Q: Which surface of the target, a JAB domain-containing protein from a Planctomycetota bacterium, does this nanobody cover?

Target: MFSLYTPAIENLHRKRFTLRISQKDHDEMSVSAEAEHPEECCGLLFSGPENTEVVPMPNLQNQLHAENPETYKRDARTAYYMDARELERIRDEKQAGGMALAAIYHSHPEEKSYFSATDSEAAAPFGEPNLPGVAYLVYSVIDGKVADLKAFDWSGTEKRYTEVPLEIEDPGT

Starting nanobody: QVQLVESGGALVQPGGSLRLSCAASGFNIRNFITRWYRQAPGKEREWVAGMIPLGGGISYEDSVKGRFTISRDDARNTVYLQMNSLKPEDTAVYYCNVFTQDNYWGQGTQVTVSS

Computed backbone of the complex, before any changes:
């Protein structure tokens, strides 16, 4: 079983709404989420036939806020921003190695794991997924520790991102 | 000070063309998601076209595909909507939008397509 899903089958039908990640990937993303507290972390989860890979990404939100505070009113405590060119470069590199972008993760310091209106609009600015087949993982980090994790995926029926069941797989599976 | 100003709305006959402009000040529009919306009388505002920054994708609402073209002139800090083969159902106030994690709107420009 792949850590998340086989992209071609799951993208076509979404027969299963349960997202699966490995304990190893969960631990790696949790380290980032706790290390960046009280700021949001962000990054990428790739999946291939034999393996998965977590790629932490710099959160550029403080730089955007400092350069343009009237346009980017939030700092990294309440928002994240990944460089779109770097994301594309990494995705192309991983795709050449047989791995697909399966999820984007970020953290909510001192807040619950929800998919905000801002997150939704950034993920589907034109009413359809900007990154088809990519799920979103949101970590809640309370007092510097991961307190919760939720997964969100596009619902073709509801035309929006909805919470989906998430399972963290044991290393022996 | 962030400001968006639409212009170019007019009365045209069916089958005609218009080019709408959205001039931005206070920020560089090339760096942000830019969108056109429209609102017909008695209806909700609907998305029409959008552009991802920095060479990203362009997308259109189904009913305008092949007739409308969104574009950007970075030197003028302006986004355009070229509207061809206009139909009466395209009659609306057209709004420019920039999404930066917050939404910024212009005041709109009226397009009327009537015989």
């Amino acid at each position: 079983m792949f850590s998340l899903y086989t992209p071609a089958i799951e993208n076509l039908h979404r027969k299963r709404f349960t997202l699966r990640i490995s304990q190893k990937d969960h631990d790696e993303m949790s380290v980032s989420a706790e290390a960046e507290h009280p700021e949001e972390c962000c990054g990428l989860l790739f999946s291939g036939p034999e393996n998965t890979e977590v790629v932490p990404m710099p959160n550029l939100q403080n730089q955007l806020h400092a350069e343009n505070p009237e346009t980017y009113k939030r700092d990294a405590r309440t928002a994240y921003y990944m460089d779109a060119r770097e994301l594309e470069r990494i995705r192309d590199e991983k795709q050449a190695g047989g791995m697909a972008l399966a999820a984007i993760y970020h953290s909510h310091p001192e807040e619950k794991s929800y998919f905000s209106a801002t997150d939704s609009e950034a993920a589907a600015p034109f009413g359809e997924p900007n990154l088809p087949g990519v799920a979103y993982l949101v970590y809640s980090v309370i007092d510097g520790k991961v307190a919760d994790l939720k997964a969100f995926d596009w619902s073709g029926t509801e035309k929006r991102y909805t919470e989906v069941p998430l399972e963290i797989e044991d290393p022996g599976t | 000070q962030v400001q968006l100003v639409e212009s170019g709305g007019a009365l045209v006959q069916p089958g005609g063309s218009l080019r709408l402009s959205c001039a931005a000040s206070g920020f560089n529009i090339r760096n942000f998601i830019t969108r056109w919306y429209r609102q017909a009388p008695g209806k909700e505002r609907e998305w029409v076209a959008g552009m991802i920054p920095l060479g990203g994708g362009i997308s259109y609402e189904d009913s305008v595909k092949g007739r409308f073209t969104i574009s950007r002139d970075d030197a003028r800090n302006t986004v355009y909507l070229q509207m061809n083969s206009l139909k009466p159902e395209d009659t609306a106030v057209y709004y420019c939008n920039v999404f930066t994690q917050d939404n910024y709107w212009g005041q709109g420009t009226q397009v009327t397509v009537s015989s």

A: Mainly two stretches, numbered sequentially along each chain without an antibody scheme. Target E70 to R74 meets CDR3 and the binder's F32. Target T118 to F126 offers an acid, E121, to the binder's R35 and N103, and a ring, F126, to its I33, W47, I52 and S59. All structures and outcomes here are computed, with no experimental confirmation.

Q: Calling the best design so far the parent, what happens to binding with F27->I/F99->Y?

A: It is predicted to get much weaker. The parent's F27 grazes target T71, and its F99 rests against target E121 and A122. The added hydroxyl may fit poorly there, but the mutant has no reliable placement to inspect.

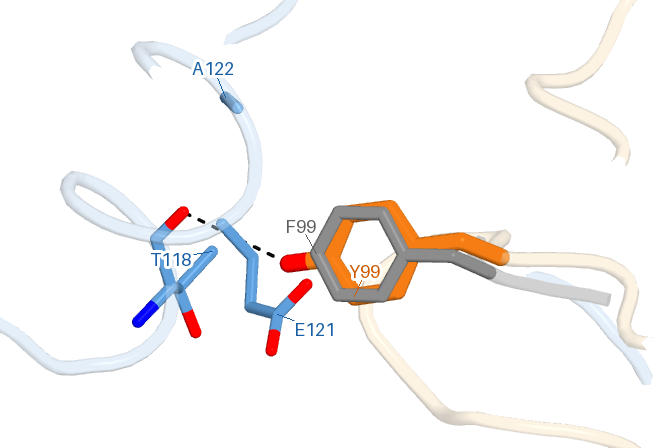
F99->Y, with the old side chain gray, the new one orange, and target T118, E121 and A122 blue. Each close-up shows one of several predicted models, with close polar atoms joined by dashes; the text counts only contacts that most of the models share.

Q: Can you predict the consequence of R35->Y/Q101->L for target engagement?

A: Probably far weaker engagement, with no convincing docked arrangement. Binder R35 forms a salt bridge with target E121, and binder Q101 hydrogen-bonds to target Q61 and the Y80 backbone. Tyrosine lacks the charge and leucine the amide, so either loss could matter.

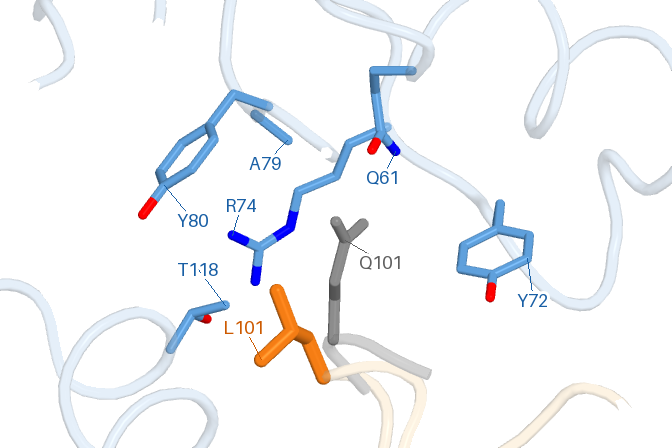
Q101->L beside target Q61, Y80 and T118.

Q: Is G50->R/D102->Y going to bind worse or better?

A: Far worse, by prediction, and its position becomes uncertain. Tyrosine cannot keep binder D102's salt bridge to target R74, while arginine may be too bulky for a glycine site at the edge of target F126.

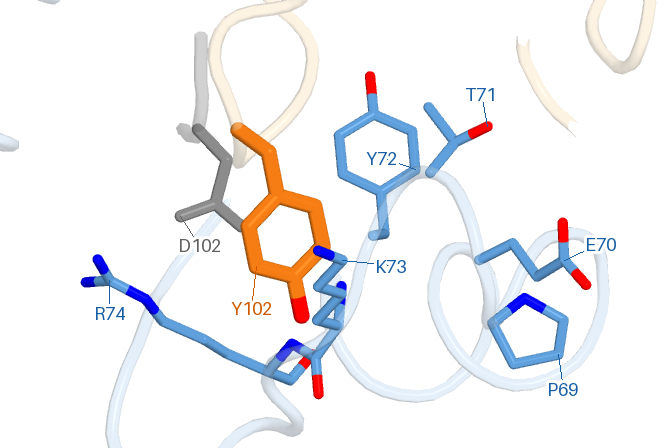
D102->Y near target K73 and R74.

Q: In what direction, if any, would F27->N/M51->F move binding?

A: Predicted binding stays about level, so the parent stays. In CDR1, N27 gains hydrogen bonds to target N68 and T71, perhaps offset by binder V2 leaving target E70 and binder T100 losing its bond to the T71 backbone. Binder position 51 only brushes target F126 either way.

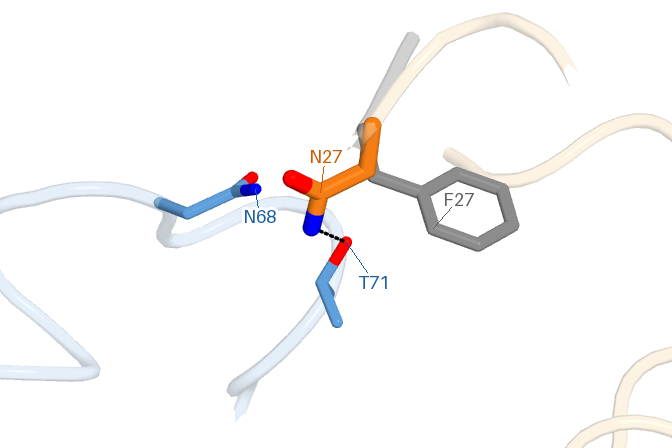
F27->N with target N68 and T71.

Q: Does F27->L/S59->T outperform the parent?

A: No, it is predicted to underperform. Binder position 27 still skims target T71, and position 59 in CDR2 still lies against target F126. Binder V2 loses target E70, but that also happens in the previous mutant, so the contacts don't explain the drop.

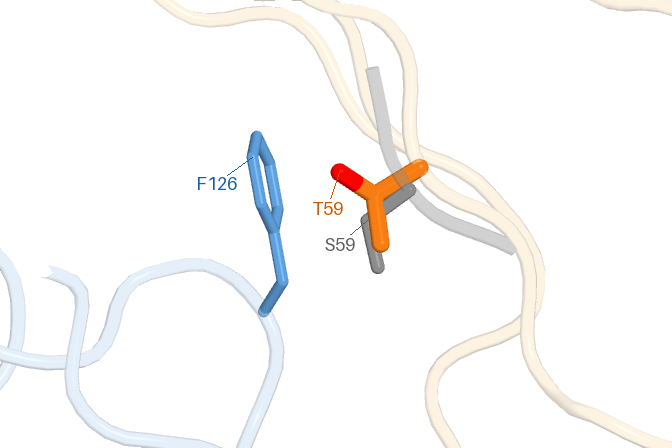
S59->T beside target F126.

Q: What happens if we go with F32->I/G50->R/N103->D/Y104->I?

A: Modelled binding gets far weaker, without a dependable complex. The binder loses two aromatic side chains by the target's T71 loop and again has arginine at position 50. Its N103, which hydrogen-bonds to target E121, becomes an acid that could repel that partner. No single swap can be blamed.

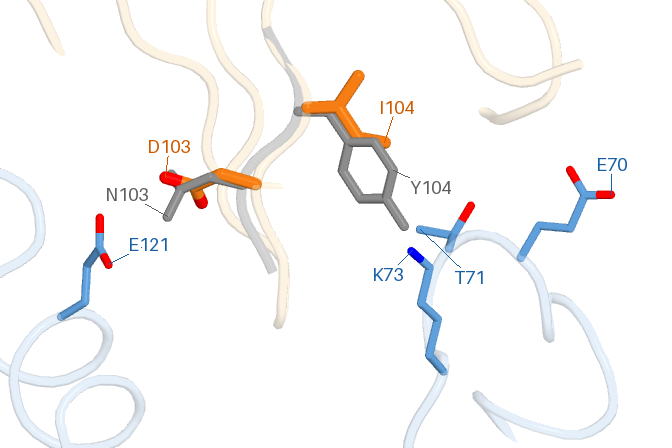
N103->D/Y104->I with target E70, T71, K73 and E121.

Q: What would you predict for engagement with N31->R/G56->R?

A: Probably stronger engagement, making this the new parent. Neither original residue has a steady target contact. R31 in CDR1 now lies against target L64, forms a salt bridge with E67 and hydrogen-bonds through its backbone to Y81. R56 in CDR2 just reaches target E88. Binder F32 also shifts from target T71 to L64. The contacts point to R31, though the swaps are not separated.

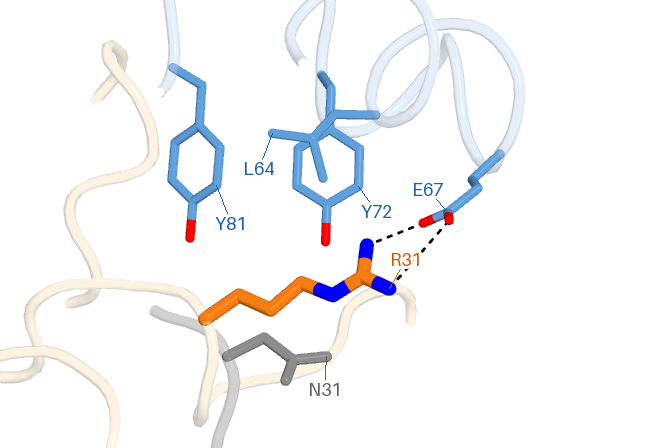
N31->R among target L64, E67, Y72 and Y81.

Q: Will G50->Y/L54->W bind worse or better than this parent?

A: Far worse in the prediction, which finds no trustworthy fit. Binder L54 sits against A84 and R85 on a target helix, and binder G50 borders target F126. Large rings at these CDR2 sites may crowd the interface.

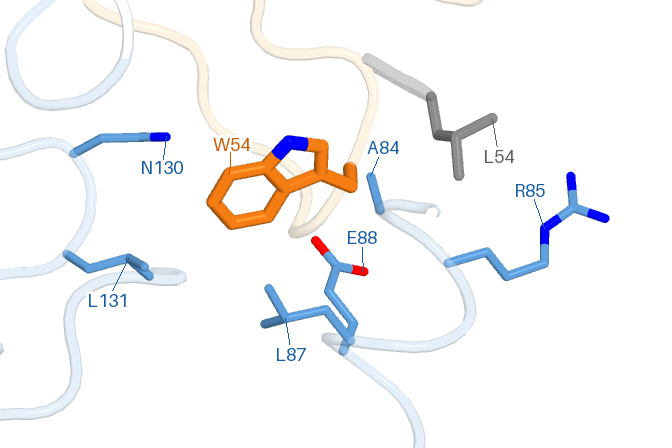
L54->W near target A84, R85 and E88.

Q: Which way, if any, would F32->M/I33->P move binding?

A: Sharply downward, as computed, leaving the binding mode unresolved. In CDR1, F32 covers target L64 and Y72, and I33 covers target P125 and F126. Methionine gives up the flat ring, and proline may distort the backbone.

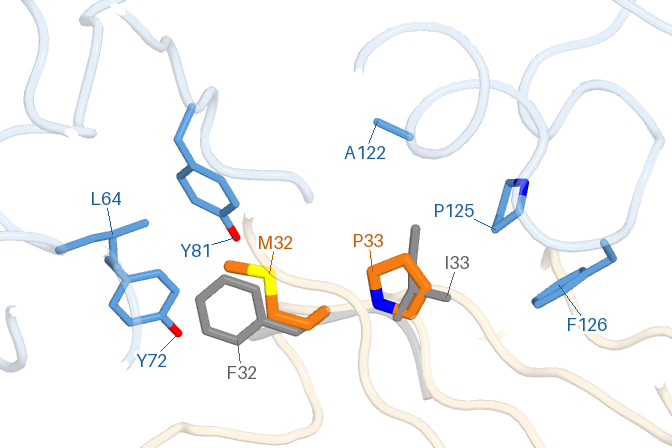
F32->M/I33->P with target L64, Y72, P125 and F126.

Q: Does N28->H/G50->P/S59->M/Y104->L outperform the parent?

A: No, it is expected to underperform badly and cannot be placed with confidence. The parent's N28 skims target Y72, its Y104 bonds to the target's T71 backbone, and its G50 and S59 flank target F126. Proline might strain CDR2, but four swaps obscure the cause.

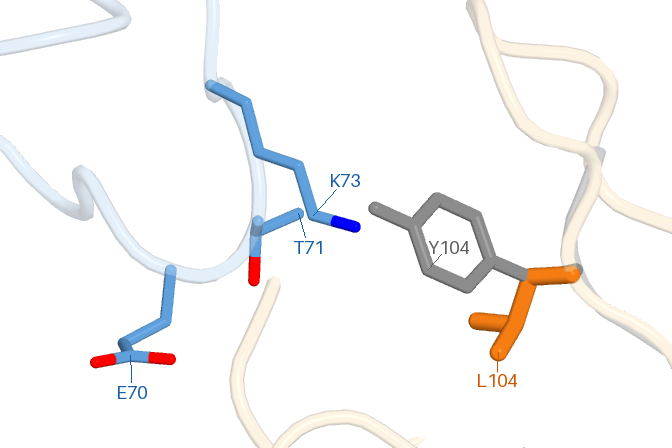
Y104->L near target E70, T71 and K73.

Q: What happens to binding with G57->L/Q101->N?

A: It is predicted to improve, and both swaps carry forward. Binder G57 hardly reaches target F126, whereas leucine packs against target N130. In CDR3, the shorter N101 keeps the hydrogen bonds to target Q61 and Y80 and adds one from its backbone to R74. Binder R56 also gains a salt bridge to target D92. Either swap could be responsible.

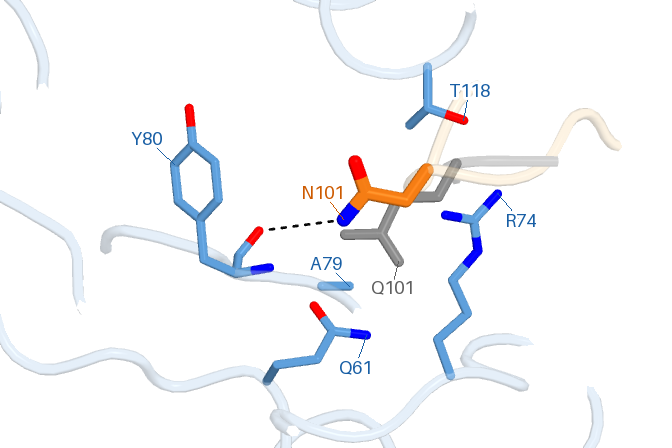
Q101->N among target Q61, R74, Y80 and T118.

Q: What is the likely consequence of T100->S/D102->E?

A: Probably no real change in engagement, so the parent stands. Binder E102 keeps the salt bridge to target R74 and adds packing on K73, while S100 loosens threonine's contact with target Y72. These changes may cancel out.

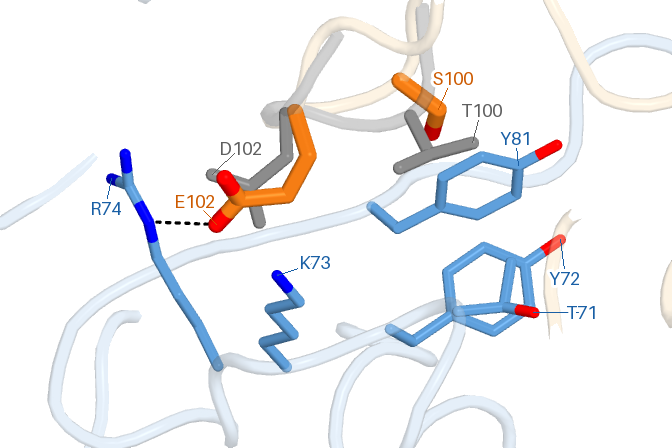
T100->S/D102->E with target Y72, K73, R74 and Y81.

Q: Is I52->T/P53->Q going to bind worse or better?

A: Worse, as modelled. These CDR2 positions still touch target F126 and A84 respectively, so the contacts offer no clear reason.

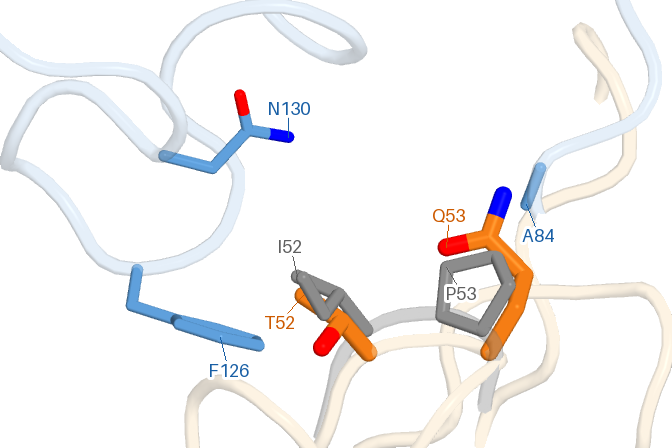
I52->T/P53->Q beside target A84, F126 and N130.

Q: In what direction would I33->L/Y104->L move binding?

A: Steeply downward, by prediction. Binder L33 still meets target P125 and F126, but L104 loses tyrosine's hydrogen bond and most of its packing with target T71. That implicates position 104, although altered branching at 33 could contribute.

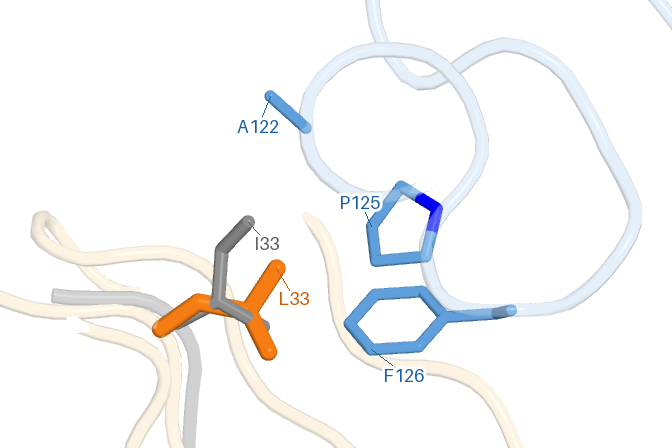
I33->L with target A122, P125 and F126.

Q: Does F99->H/N101->G outperform the parent?

A: No, it is predicted to fall far short, with no settled binding mode. Histidine is more polar than the binder's F99 against target E121 and A122. Glycine removes the side chain beside target Q61, Y80 and T118, and may loosen CDR3.

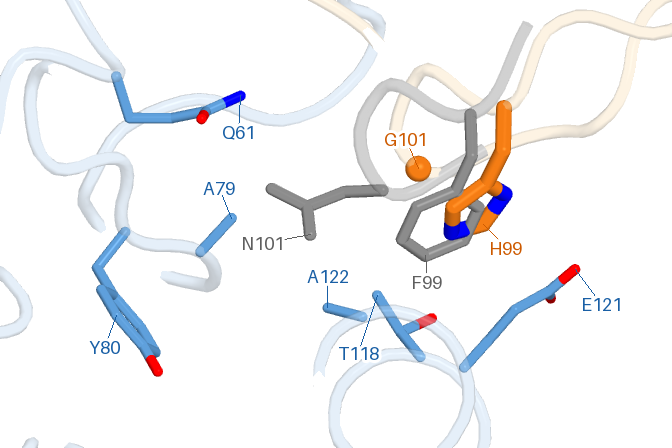
F99->H/N101->G with target Q61, Y80, T118, E121 and A122.

Q: What happens with T34->S/I52->T/P53->Q/T100->S?

A: Predicted binding improves, and all four swaps are kept. Binder position 34 still only grazes target F126, and T52 still packs against it. Binder Q53 and S100 ease away from target A84 and Y72. Elsewhere, binder R31 regains target L64, Y104 gains target K73, and F32 trades target L64 and Y81 for T71. Three of these swaps appear in earlier mutants that bring no gain, so S34 or the combination may adjust the loops, but the contacts don't settle it.

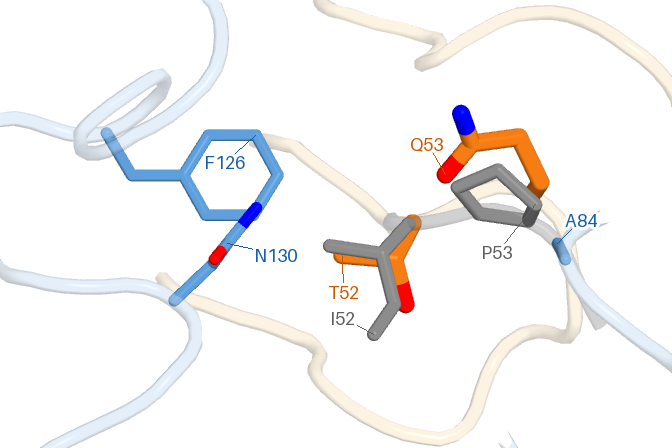
I52->T/P53->Q with target A84, F126 and N130.

Q: Which design comes out best overall?

A: That last mutant, which has a confidently modelled interface and is predicted to bind far better than the start. It carries N31->R/T34->S/I52->T/P53->Q/G56->R/G57->L/T100->S/Q101->N.

Its sequence: QVQLVESGGALVQPGGSLRLSCAASGFNIRRFISRWYRQAPGKEREWVAGMTQLGRLISYEDSVKGRFTISRDDARNTVYLQMNSLKPEDTAVYYCNVFSNDNYWGQGTQVTVSS

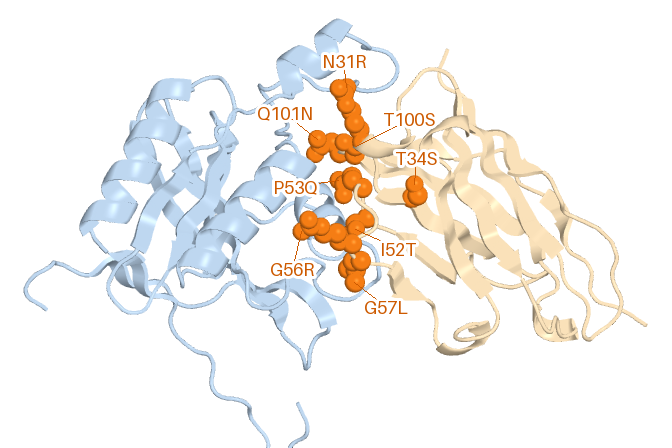
The final complex, with the target pale blue, the binder pale orange and side chains differing from the start as orange spheres.

Q: What does this target want from a binder?

A: The predictions favor surrounding target F126 with largely nonpolar packing from binder I33, W47 and L57, alongside the smaller T52 and S59. They also favor complementary charges: binder R31 for target E67, R35 for E121, R56 for E88 and D92, and an acid at binder position 102 for target R74. The best designs keep aromatics at binder positions 32 and 104 along the target's T71 loop, phenylalanine at 99 against target E121 and A122, and amides at 101 and 103 for hydrogen bonds.

They disfavor removing those rings, amides or salt bridges, and every mutant replacing binder G50 fares far worse. Since swaps always come in groups, each single-position preference remains an inference.